Student: How does a small helical binder grip a surface of oily, aromatic side chains interspersed with arginine and lysine? That is the problem posed by this site on the Mpv17-like protein from Silurus.

Target sequence: MLNLLPAGRMRKVFPWLANVSLYSTLYAGGDLVHQRVTRRHGAEIDWRRTRNVALVAFCFHGNWNYFWLRALERRFPGRSISMVLSKVALDQSFSSPLAISVFYTGMSLLEGKEDIFEAWRERFFNTYKSGLMYWPFMQFMNFLLVPPFLRTVFMGCSAFVWSAFLCFSQQSGDGTAAMALDWIISPEKRIISHSTNEEK

Starting binder: DDKDDDDDDDKDDKEDKEEFEKFKSLLEEILDVFKLIKGVLKKIADALSGFEGEIFEVFKDFAEDYFIQVDELEEFVDSLD

Co-folded model of the target and the binder:
């Protein structure tokens, strides 16, 4: 065992594997929050959907987040306002549209949809606009208000909320923040709609 | 305490080998997925190799970093034999 000790090699890959696992967990958690917030009458949690969300996040979003942020940090080093805004600008102009596209198409593929781009065509631009309303604000708050030692926790919480929005937008919504907010604010409206359909 | 217990060596070896093989099998499956992704990224990076701009340079840097890490994971898995 000790003569084959891979500890040095493990230290090189552990942060990557940890980040991939974290993102898979965060996205699966966001899906579970979305399902719990729906408050479907008698509905159990759809574990196949949560598995699919976890798989997409494991294969893409965790990998992308880990390596993309490293590449951005190498190109725009530091935590100055100028460097952070540069990283945010590139992230929102390239990374966000890619991550949203992979989420919609990946979920459609895993759900066995005939046209894997249907949800993407319907919801991509609304979702991208919602992200533009969310992420610059959250990162601006993070930079100006959050102590540096808590910034990772703040961004993790922000990503968790975003993943719940993505899961809602993919399954139930249209990608707009307005529909997500209306659905959250009016959960009785959704419950009543389901009950009326079932009664008839 | 550190040098404790020849009686436990055989049990620890069996349990270690069993857990080790499960761990190695999981890493091999993960490695297979990540190598598939590496192949796709190589094709994308090759397609983008002629383009210029900050975004394309960041993407190429991302891809090379990923390739290195997949190679490191493969070497890690190979070293577990």
């Amino acid at each position: 065992m000790l003569n084959l000790l891979p500890a040095g090699r493990m230290r090189k890959v552990f942060p990557w594997l940890a980040n991939v696992s974290l993102y898979s967990t965060l996205y699966a958690g966001g899906d579970l929050v979305h399902q719990r917030v729906t408050r479907r009458h008698g509905a159990e949690i759809d574990w196949r959907r949560t598995r699919n969300v976890a798989l997409v996040a494991f294969c893409f979003h965790g990998n992308w987040n880990y390596f993309w942020l490293r590449a951005l940090e190498r190109r725009f080093p530091g935590r100055s306002i100028s460097m952070v805004l540069s990283k945010v600008a590139l992230d929102q102009s390239f990374s966000s549209p890619l991550a949203i596209s992979v989420f919609y198409t990946g979920m459609s593929l895993l759900e066995g949809k005939e046209d894997i781009f249907e949800a993407w065509r319907e919801r991509f631009f609304n979702t991208y606009k919602s992200g533009l309303m969310y992420w610059p604000f959250m990162q601006f708050m993070n930079f100006l208000l959050v102590p540096p030692f808590l910034r990772t926790v703040f961004m993790g919480c922000s990503a968790f909320v975003w993943s719940a929005f993505l899961c809602f937008s993919q399954q139930s919504g249209d990608g707009t923040a307005a529909m997500a907010l209306d659905w959250i604010i009016s959960p009785e409206k959704r419950i009543i709609s389901h009950s009326t359909n079932e009664e008839k | 305490d550190d040098k404790d217990d020849d009686d436990d060596d055989d049990k620890d070896d069996k349990e270690d080998k069993e857990e080790f093989e499960k761990f190695k099998s999981l890493l091999e499956e993960i490695l297979d997925v990540f190598k598939l992704i590496k192949g796709v990224l190589k094709k994308i990076a090759d397609a983008l190799s002629g383009f210029e701009g900050e975004i394309f340079e960041v993407f190429k840097d991302f891809a090379e970093d990923y390739f290195i890490q997949v190679d490191e994971l493969e070497e890690f898995v190979d070293s577990l034999d």

Tutor: It has to balance nonpolar packing with charge pairing. Every structure and outcome here is computed, and none is measured. Edits are always in the binder, and the residues they touch are the target's. Each design is compared with the parent, the best design so far.

Student: On the binder's second helix, Glu54 pairs with Arg75, Tyr66 packs on Phe67, and Glu75 pairs with Arg9. Do Glu54Arg, Tyr66Asp and Glu75Asp improve affinity?

Tutor: No, predicted affinity drops sharply, and the model cannot place the binder reliably. Arginine facing arginine and a charge beside an aromatic ring are both plausible causes.

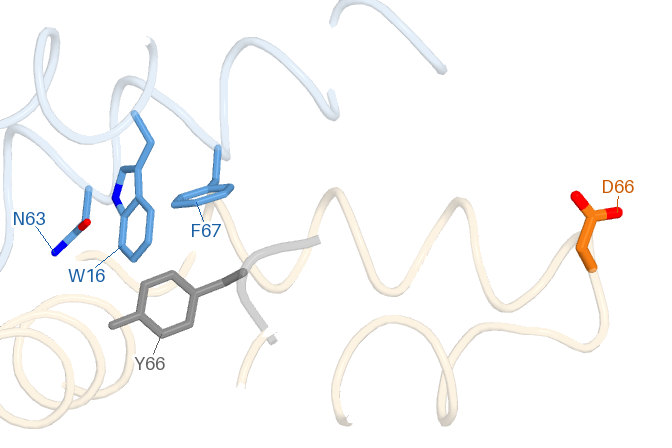
Tyr66Asp laid onto the parent's pose near Trp16, Asn63 and Phe67, with the old side chain gray, the new one orange and target residues blue. Dashes in these pictures mark polar contacts in a single prediction; some don't hold up in repeat predictions, and the text doesn't count them.

Student: Val33, on the first helix, grazes Cys59, Phe59 packs on Phe94, and Leu80 has no steady partner. Is the Val33Met, Phe59Leu, Leu80Tyr design predicted to bind more strongly?

Tutor: No, it appears to bind more weakly. Met33 reaches Phe58 and Cys59, Leu59 touches Trp64 and Phe94, and Tyr80 stays free. These contacts don't explain the loss.

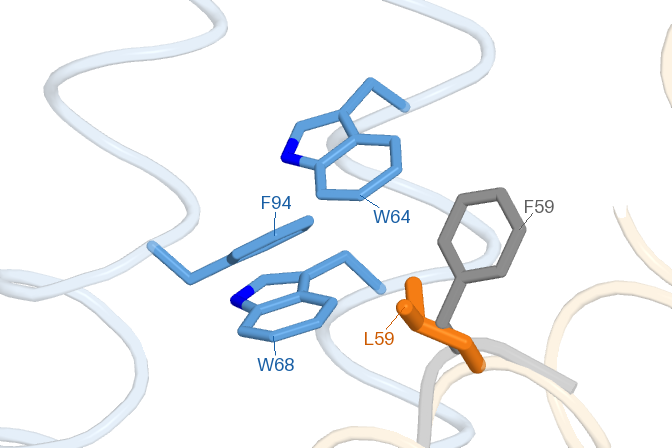
Phe59Leu with the target's Trp64, Trp68 and Phe94.

Student: Ile55 rests on Trp68, Leu90 and Phe94. What's the verdict on Ile55Val?

Tutor: Favorable: stronger predicted binding, so this becomes the parent. Valine keeps Leu90 and Phe94 but leaves Trp68, while the binder's Val58 gains Leu90. The smaller side chain may let the helix settle better.

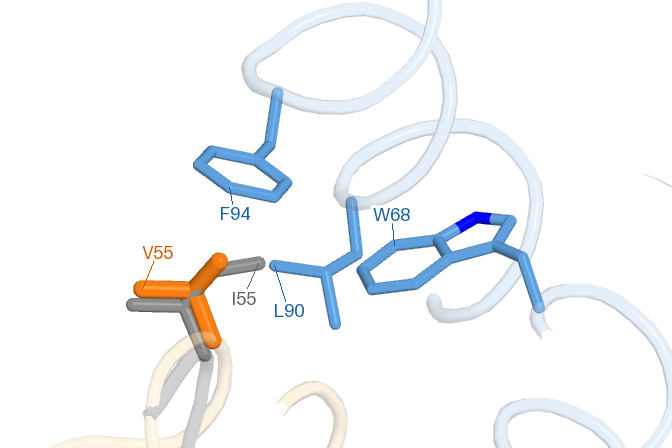
Ile55Val with the target's Trp68, Leu90 and Phe94.

Student: Ile30 touches Phe58, Val58 sits among Trp68, Ala71, Leu72, Arg75 and Leu90, and Phe62 lies on Trp64 and Phe67. What do you expect from Ile30Trp, Val58Ala and Phe62His?

Tutor: Binding is likely much impaired, with no dependable pose. Alanine may underfill its pocket, and histidine is polar for that aromatic patch, but the edits can't be separated.

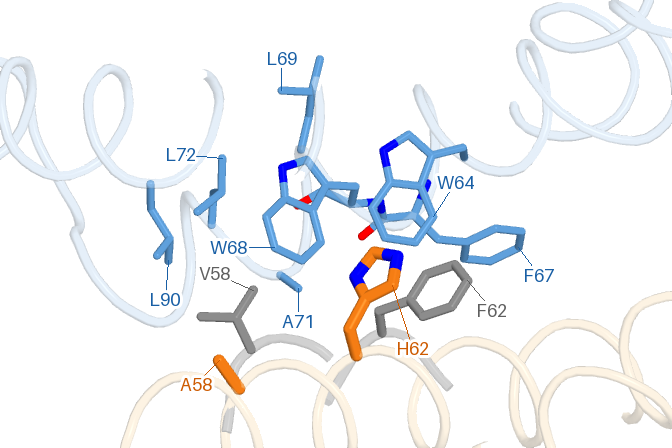
Phe62His and Val58Ala laid onto the parent's pose near Trp64, Phe67, Trp68 and Leu90.

Student: I need at least the parent's affinity. Phe62 covers Trp64 and Phe67, Tyr66 touches Trp16 and Phe67, and Phe76 meets Pro6, Arg9, Met10 and Val13. Do Phe62Asp, Tyr66Phe and Phe76Tyr clear that bar?

Tutor: No, the prediction falls far short, and the binder's placement is uncertain. I suspect the aspartate most, since burying a charge against aromatic rings is costly.

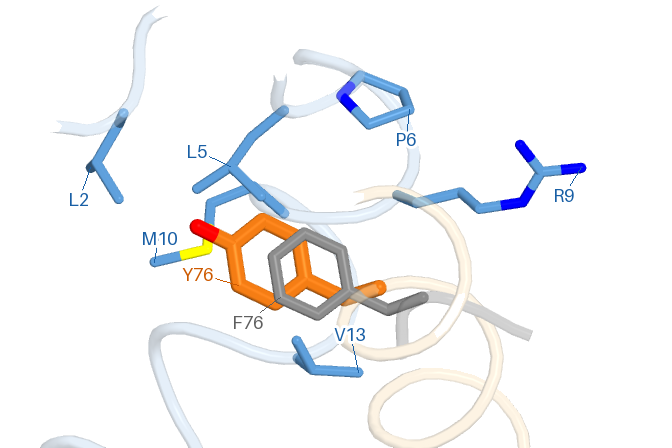
Phe76Tyr laid onto the parent's pose near Pro6, Arg9, Met10 and Val13.

Student: Glu54 pairs with Arg75, and Leu80 brushes Leu5. Gln69 hydrogen-bonds to the Lys12 backbone and packs on Trp16 and Phe67. Do Glu54Val, Gln69Met and Leu80Met improve affinity?

Tutor: Yes, predicted affinity improves, and all three carry forward. Val54 packs on the target's Phe76, Met69 spans Lys12, Val13, Trp16 and Phe67, and Met80 has no steady contact. The binder's Glu57 now pairs with Arg75, and its Glu72 with Arg9. Extra nonpolar packing may outweigh the lost hydrogen bond.

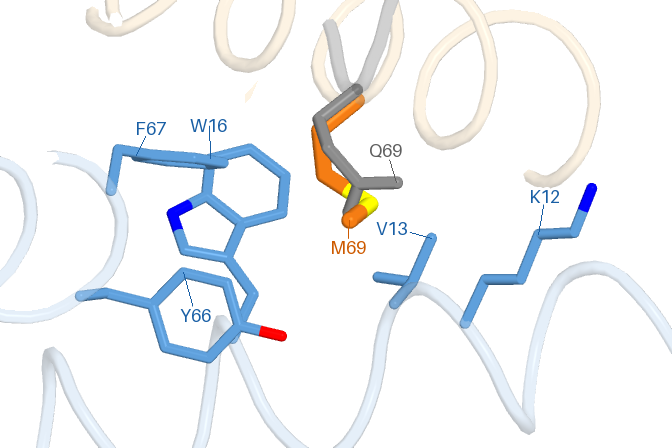
Gln69Met with the target's Lys12, Val13, Trp16 and Phe67.

Student: Asp1 is on a loop with no steady partner, Ile30 touches Phe58, and Phe76 meets Pro6, Arg9 and Met10. Are Asp1Gly, Ile30Trp and Phe76Leu predicted to strengthen binding?

Tutor: Yes, this design appears to bind more strongly and becomes the parent. Gly1 stays free, Trp30 spans Leu17 and Phe58, and Leu76 keeps Pro6 and Arg9 while the binder's Phe23 picks up Met10. The wider packing may help, and it suggests tryptophan alone wasn't the earlier problem.

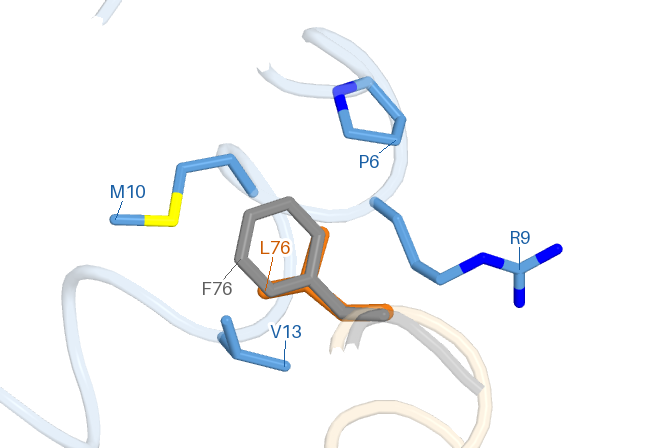
Phe76Leu with the target's Pro6, Arg9, Met10 and Val13.

Student: Phe34 packs on Trp16, Val20 and Phe58, Val58 fills its pocket by Trp68, and Leu73 touches Trp16 and Leu17. What's the verdict on Phe34Gln, Val58Tyr and Leu73Val?

Tutor: Unfavorable: far weaker predicted binding, with no trustworthy pose. Tyrosine may overfill the pocket, while the other edits probably strip packing from Trp16.

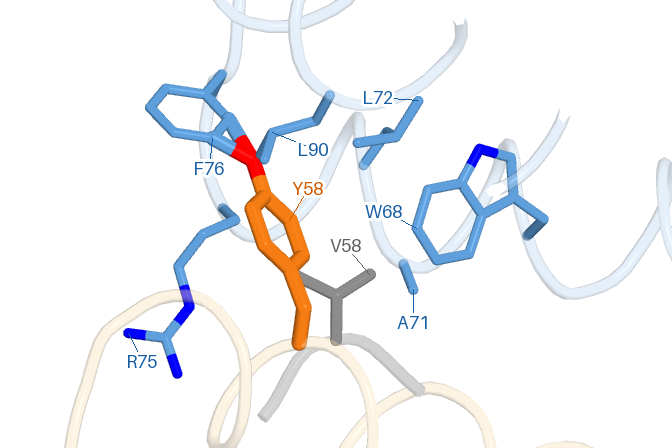
Val58Tyr laid onto the parent's pose near Trp68, Ala71, Leu72, Arg75 and Leu90.

Student: Phe62 lies on Trp64 and Phe67. How should Phe62Ile compare with the parent?

Tutor: Likely comparable, so the parent stays. Isoleucine keeps both partners and adds Trp68 and Ala71, though contacts with Met10, Phe76 and Leu90 slip elsewhere. This position apparently needs no aromatic ring.

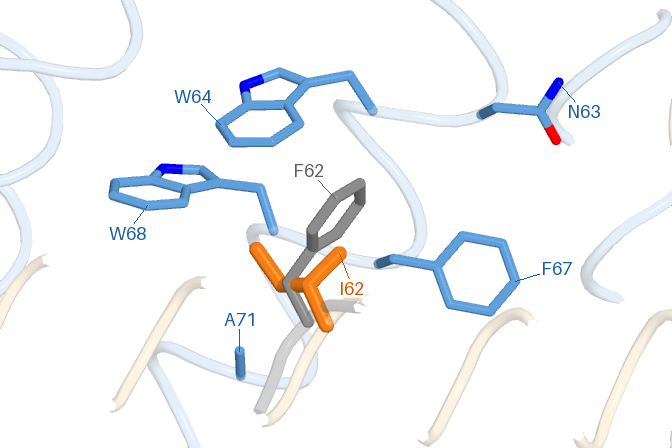
Phe62Ile with the target's Trp64, Phe67, Trp68 and Ala71.

Student: Phe34 touches Trp16, Val20 and Phe58, Glu57 only skims Arg75, and Val70 packs on Trp16. Do Phe34Tyr, Glu57Gln and Val70Leu at least match the parent?

Tutor: No, predicted binding falls well short. Tyr34 hydrogen-bonds to Asn63 and the Phe58 backbone but leaves Val20. Gln57 still skims Arg75, Leu70 hardly reaches Trp16, and the binder's Asp65 loses its Arg70 salt bridge. The hydrogen bonds seemingly don't repay those losses.

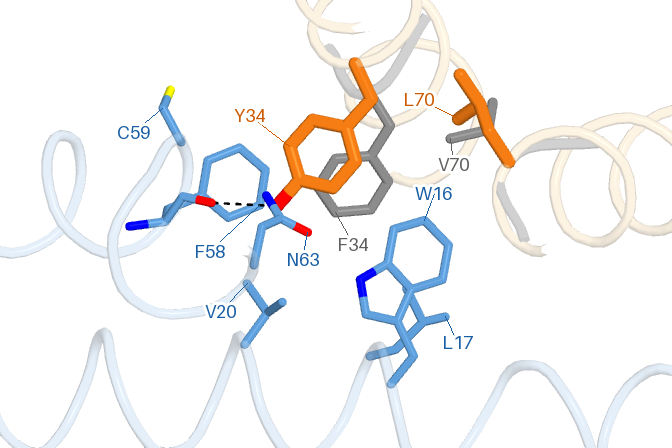
Phe34Tyr and Val70Leu with the target's Trp16, Val20, Phe58 and Asn63.

Student: Phe62 covers Trp64 and Phe67, Glu72 pairs with Arg9 and Lys12, and Leu76 touches Pro6 and Arg9. Do Phe62Tyr, Glu72Ile and Leu76Val raise affinity?

Tutor: No, predicted affinity drops. Tyr62 keeps its partners, Ile72 packs on Arg9 and Val13, and Val76 loses Pro6. The binder's Asp61 also lets go of Arg74, so lost charge pairing may be responsible.

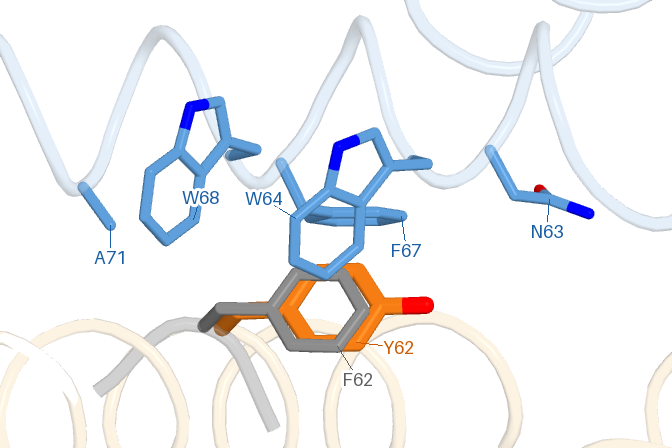
Phe62Tyr with the target's Trp64, Phe67 and Trp68.

Student: Glu19, on the first helix, packs on Met1. Is Glu19Trp predicted to bind more strongly?

Tutor: No, it appears comparable. The tryptophan finds no steady partner, which suggests the Met1 contact matters little at this position.

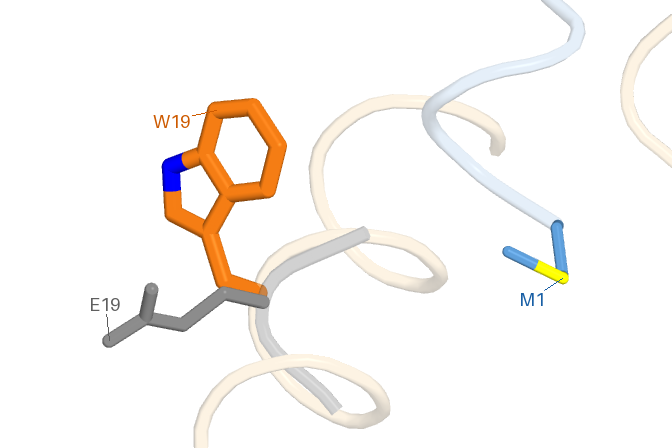
Glu19Trp with the target's Met1.

Student: Asp65 packs on Phe67 and pairs with Arg70 and Arg74. What's the verdict on Asp65Thr?

Tutor: Indifferent: no real predicted change. Threonine keeps only Phe67. Those salt bridges may barely repay the cost of pulling the charges out of water.

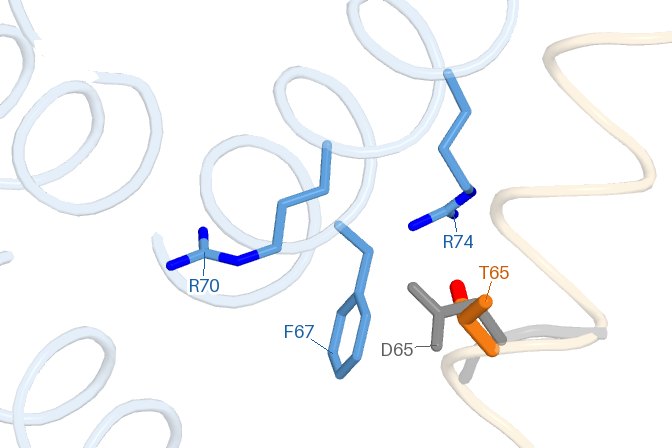
Asp65Thr with the target's Phe67, Arg70 and Arg74.

Student: Asp16 brushes Met1, Glu75 packs on Arg9, and Leu76 touches Pro6 and Arg9. What's expected of Asp16Asn, Glu75Gly and Leu76Gln?

Tutor: Binding is likely impaired. Asn16 grazes Leu4, and Gly75 loses contact. Gln76 hydrogen-bonds to the Arg9 backbone and meets Met10 but leaves Pro6, while the binder's Glu72 loses its salt bridges. Glycine may also loosen the helix.

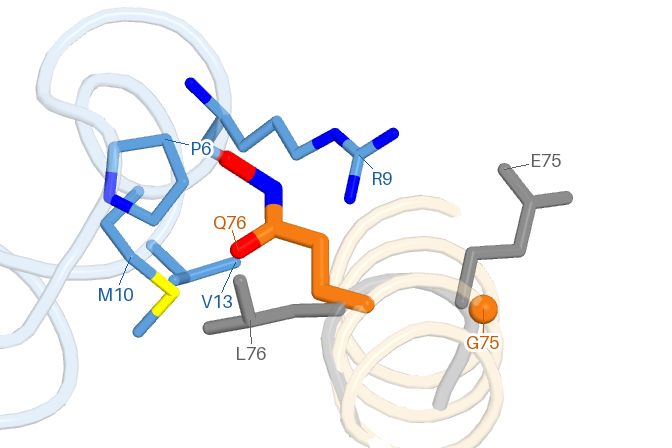
Leu76Gln and Glu75Gly with the target's Pro6, Arg9 and Met10.

Student: Phe20 packs on Met1 and Leu5, Ile37 on Cys59, and Met69 on Lys12, Val13, Trp16 and Phe67. Do Phe20Leu, Ile37Tyr and Met69Ile hold the parent's level?

Tutor: No, they fall far below it in the prediction, and no reliable pose emerges. Tyrosine may crowd Cys59, and branched isoleucine may lack methionine's reach.

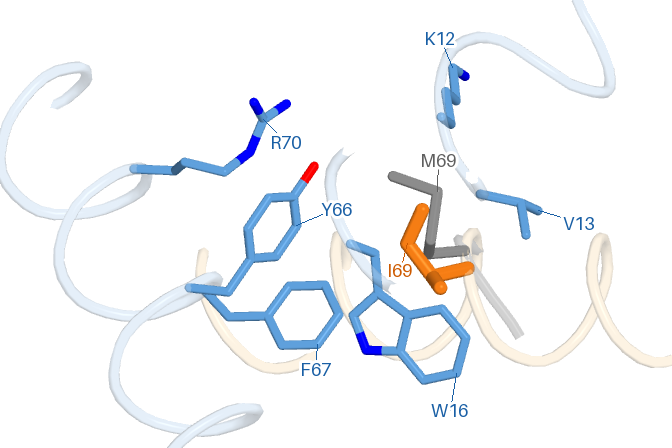
Met69Ile laid onto the parent's pose near Lys12, Val13, Trp16 and Phe67.

Student: Phe20 touches Met1 and Leu5, Val54 the target's Phe76, and Val70 Trp16. Do Phe20Leu, Val54Trp and Val70Tyr improve affinity?

Tutor: No, predicted affinity drops steeply. Leu20 shifts to Leu4 and Leu5, Trp54 adds Leu90, and Tyr70 scarcely meets Trp16. Contacts with Phe94, Ala71 and Arg70 vanish elsewhere, so the added bulk may displace the helix.

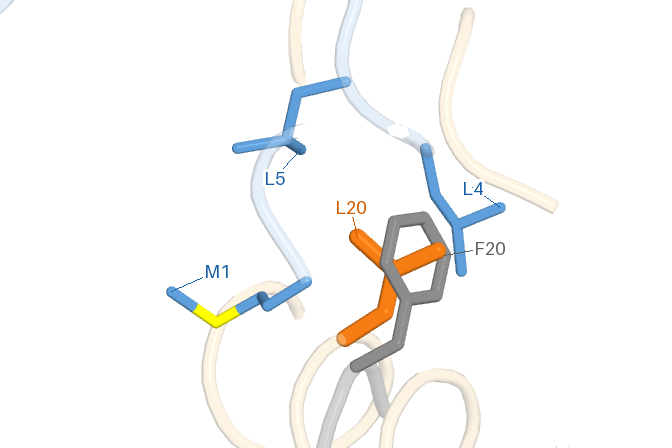
Phe20Leu with the target's Met1, Leu4 and Leu5.

Student: Which design is best overall?

Tutor: The one combining Asp1Gly, Ile30Trp, Glu54Val, Ile55Val, Gln69Met, Phe76Leu and Leu80Met. It is predicted to bind far better than the start, with a confidently modelled interface.

Final binder: GDKDDDDDDDKDDKEDKEEFEKFKSLLEEWLDVFKLIKGVLKKIADALSGFEGVVFEVFKDFAEDYFIMVDELEELVDSMD

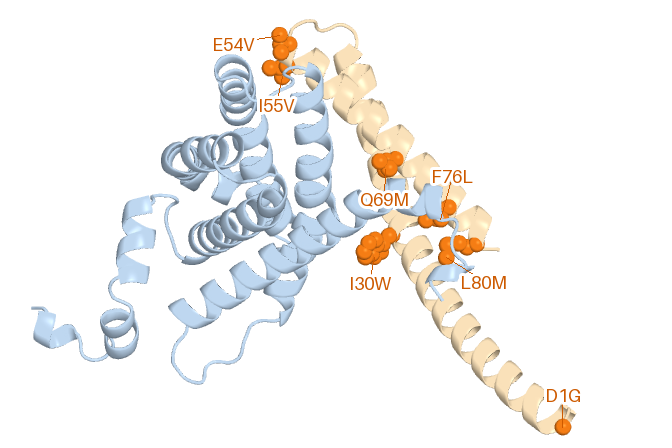
The final complex, with the target pale blue, the binder pale orange and side chains that differ from the start as orange spheres.

Student: So what does this target want from a binder?

Tutor: The predictions favor nonpolar side chains sized to fit. On the binder's first helix, Trp30 and Phe34 cover the target's Trp16, Leu17 and Phe58. On the second, valines at 54, 55 and 58 suit the patch around Leu90, position 62 takes phenylalanine or isoleucine, and Met69, Val70 and Leu73 surround Trp16. The binder's Glu72 looks worth keeping opposite Arg9 and Lys12, whereas its Asp65 and Glu19 are replaceable.

They argue against charges at binder positions 62 and 66, polar groups at 34, resizing 58, and bulk at 37 or 70. Those warnings come from combined edits, so each is tentative.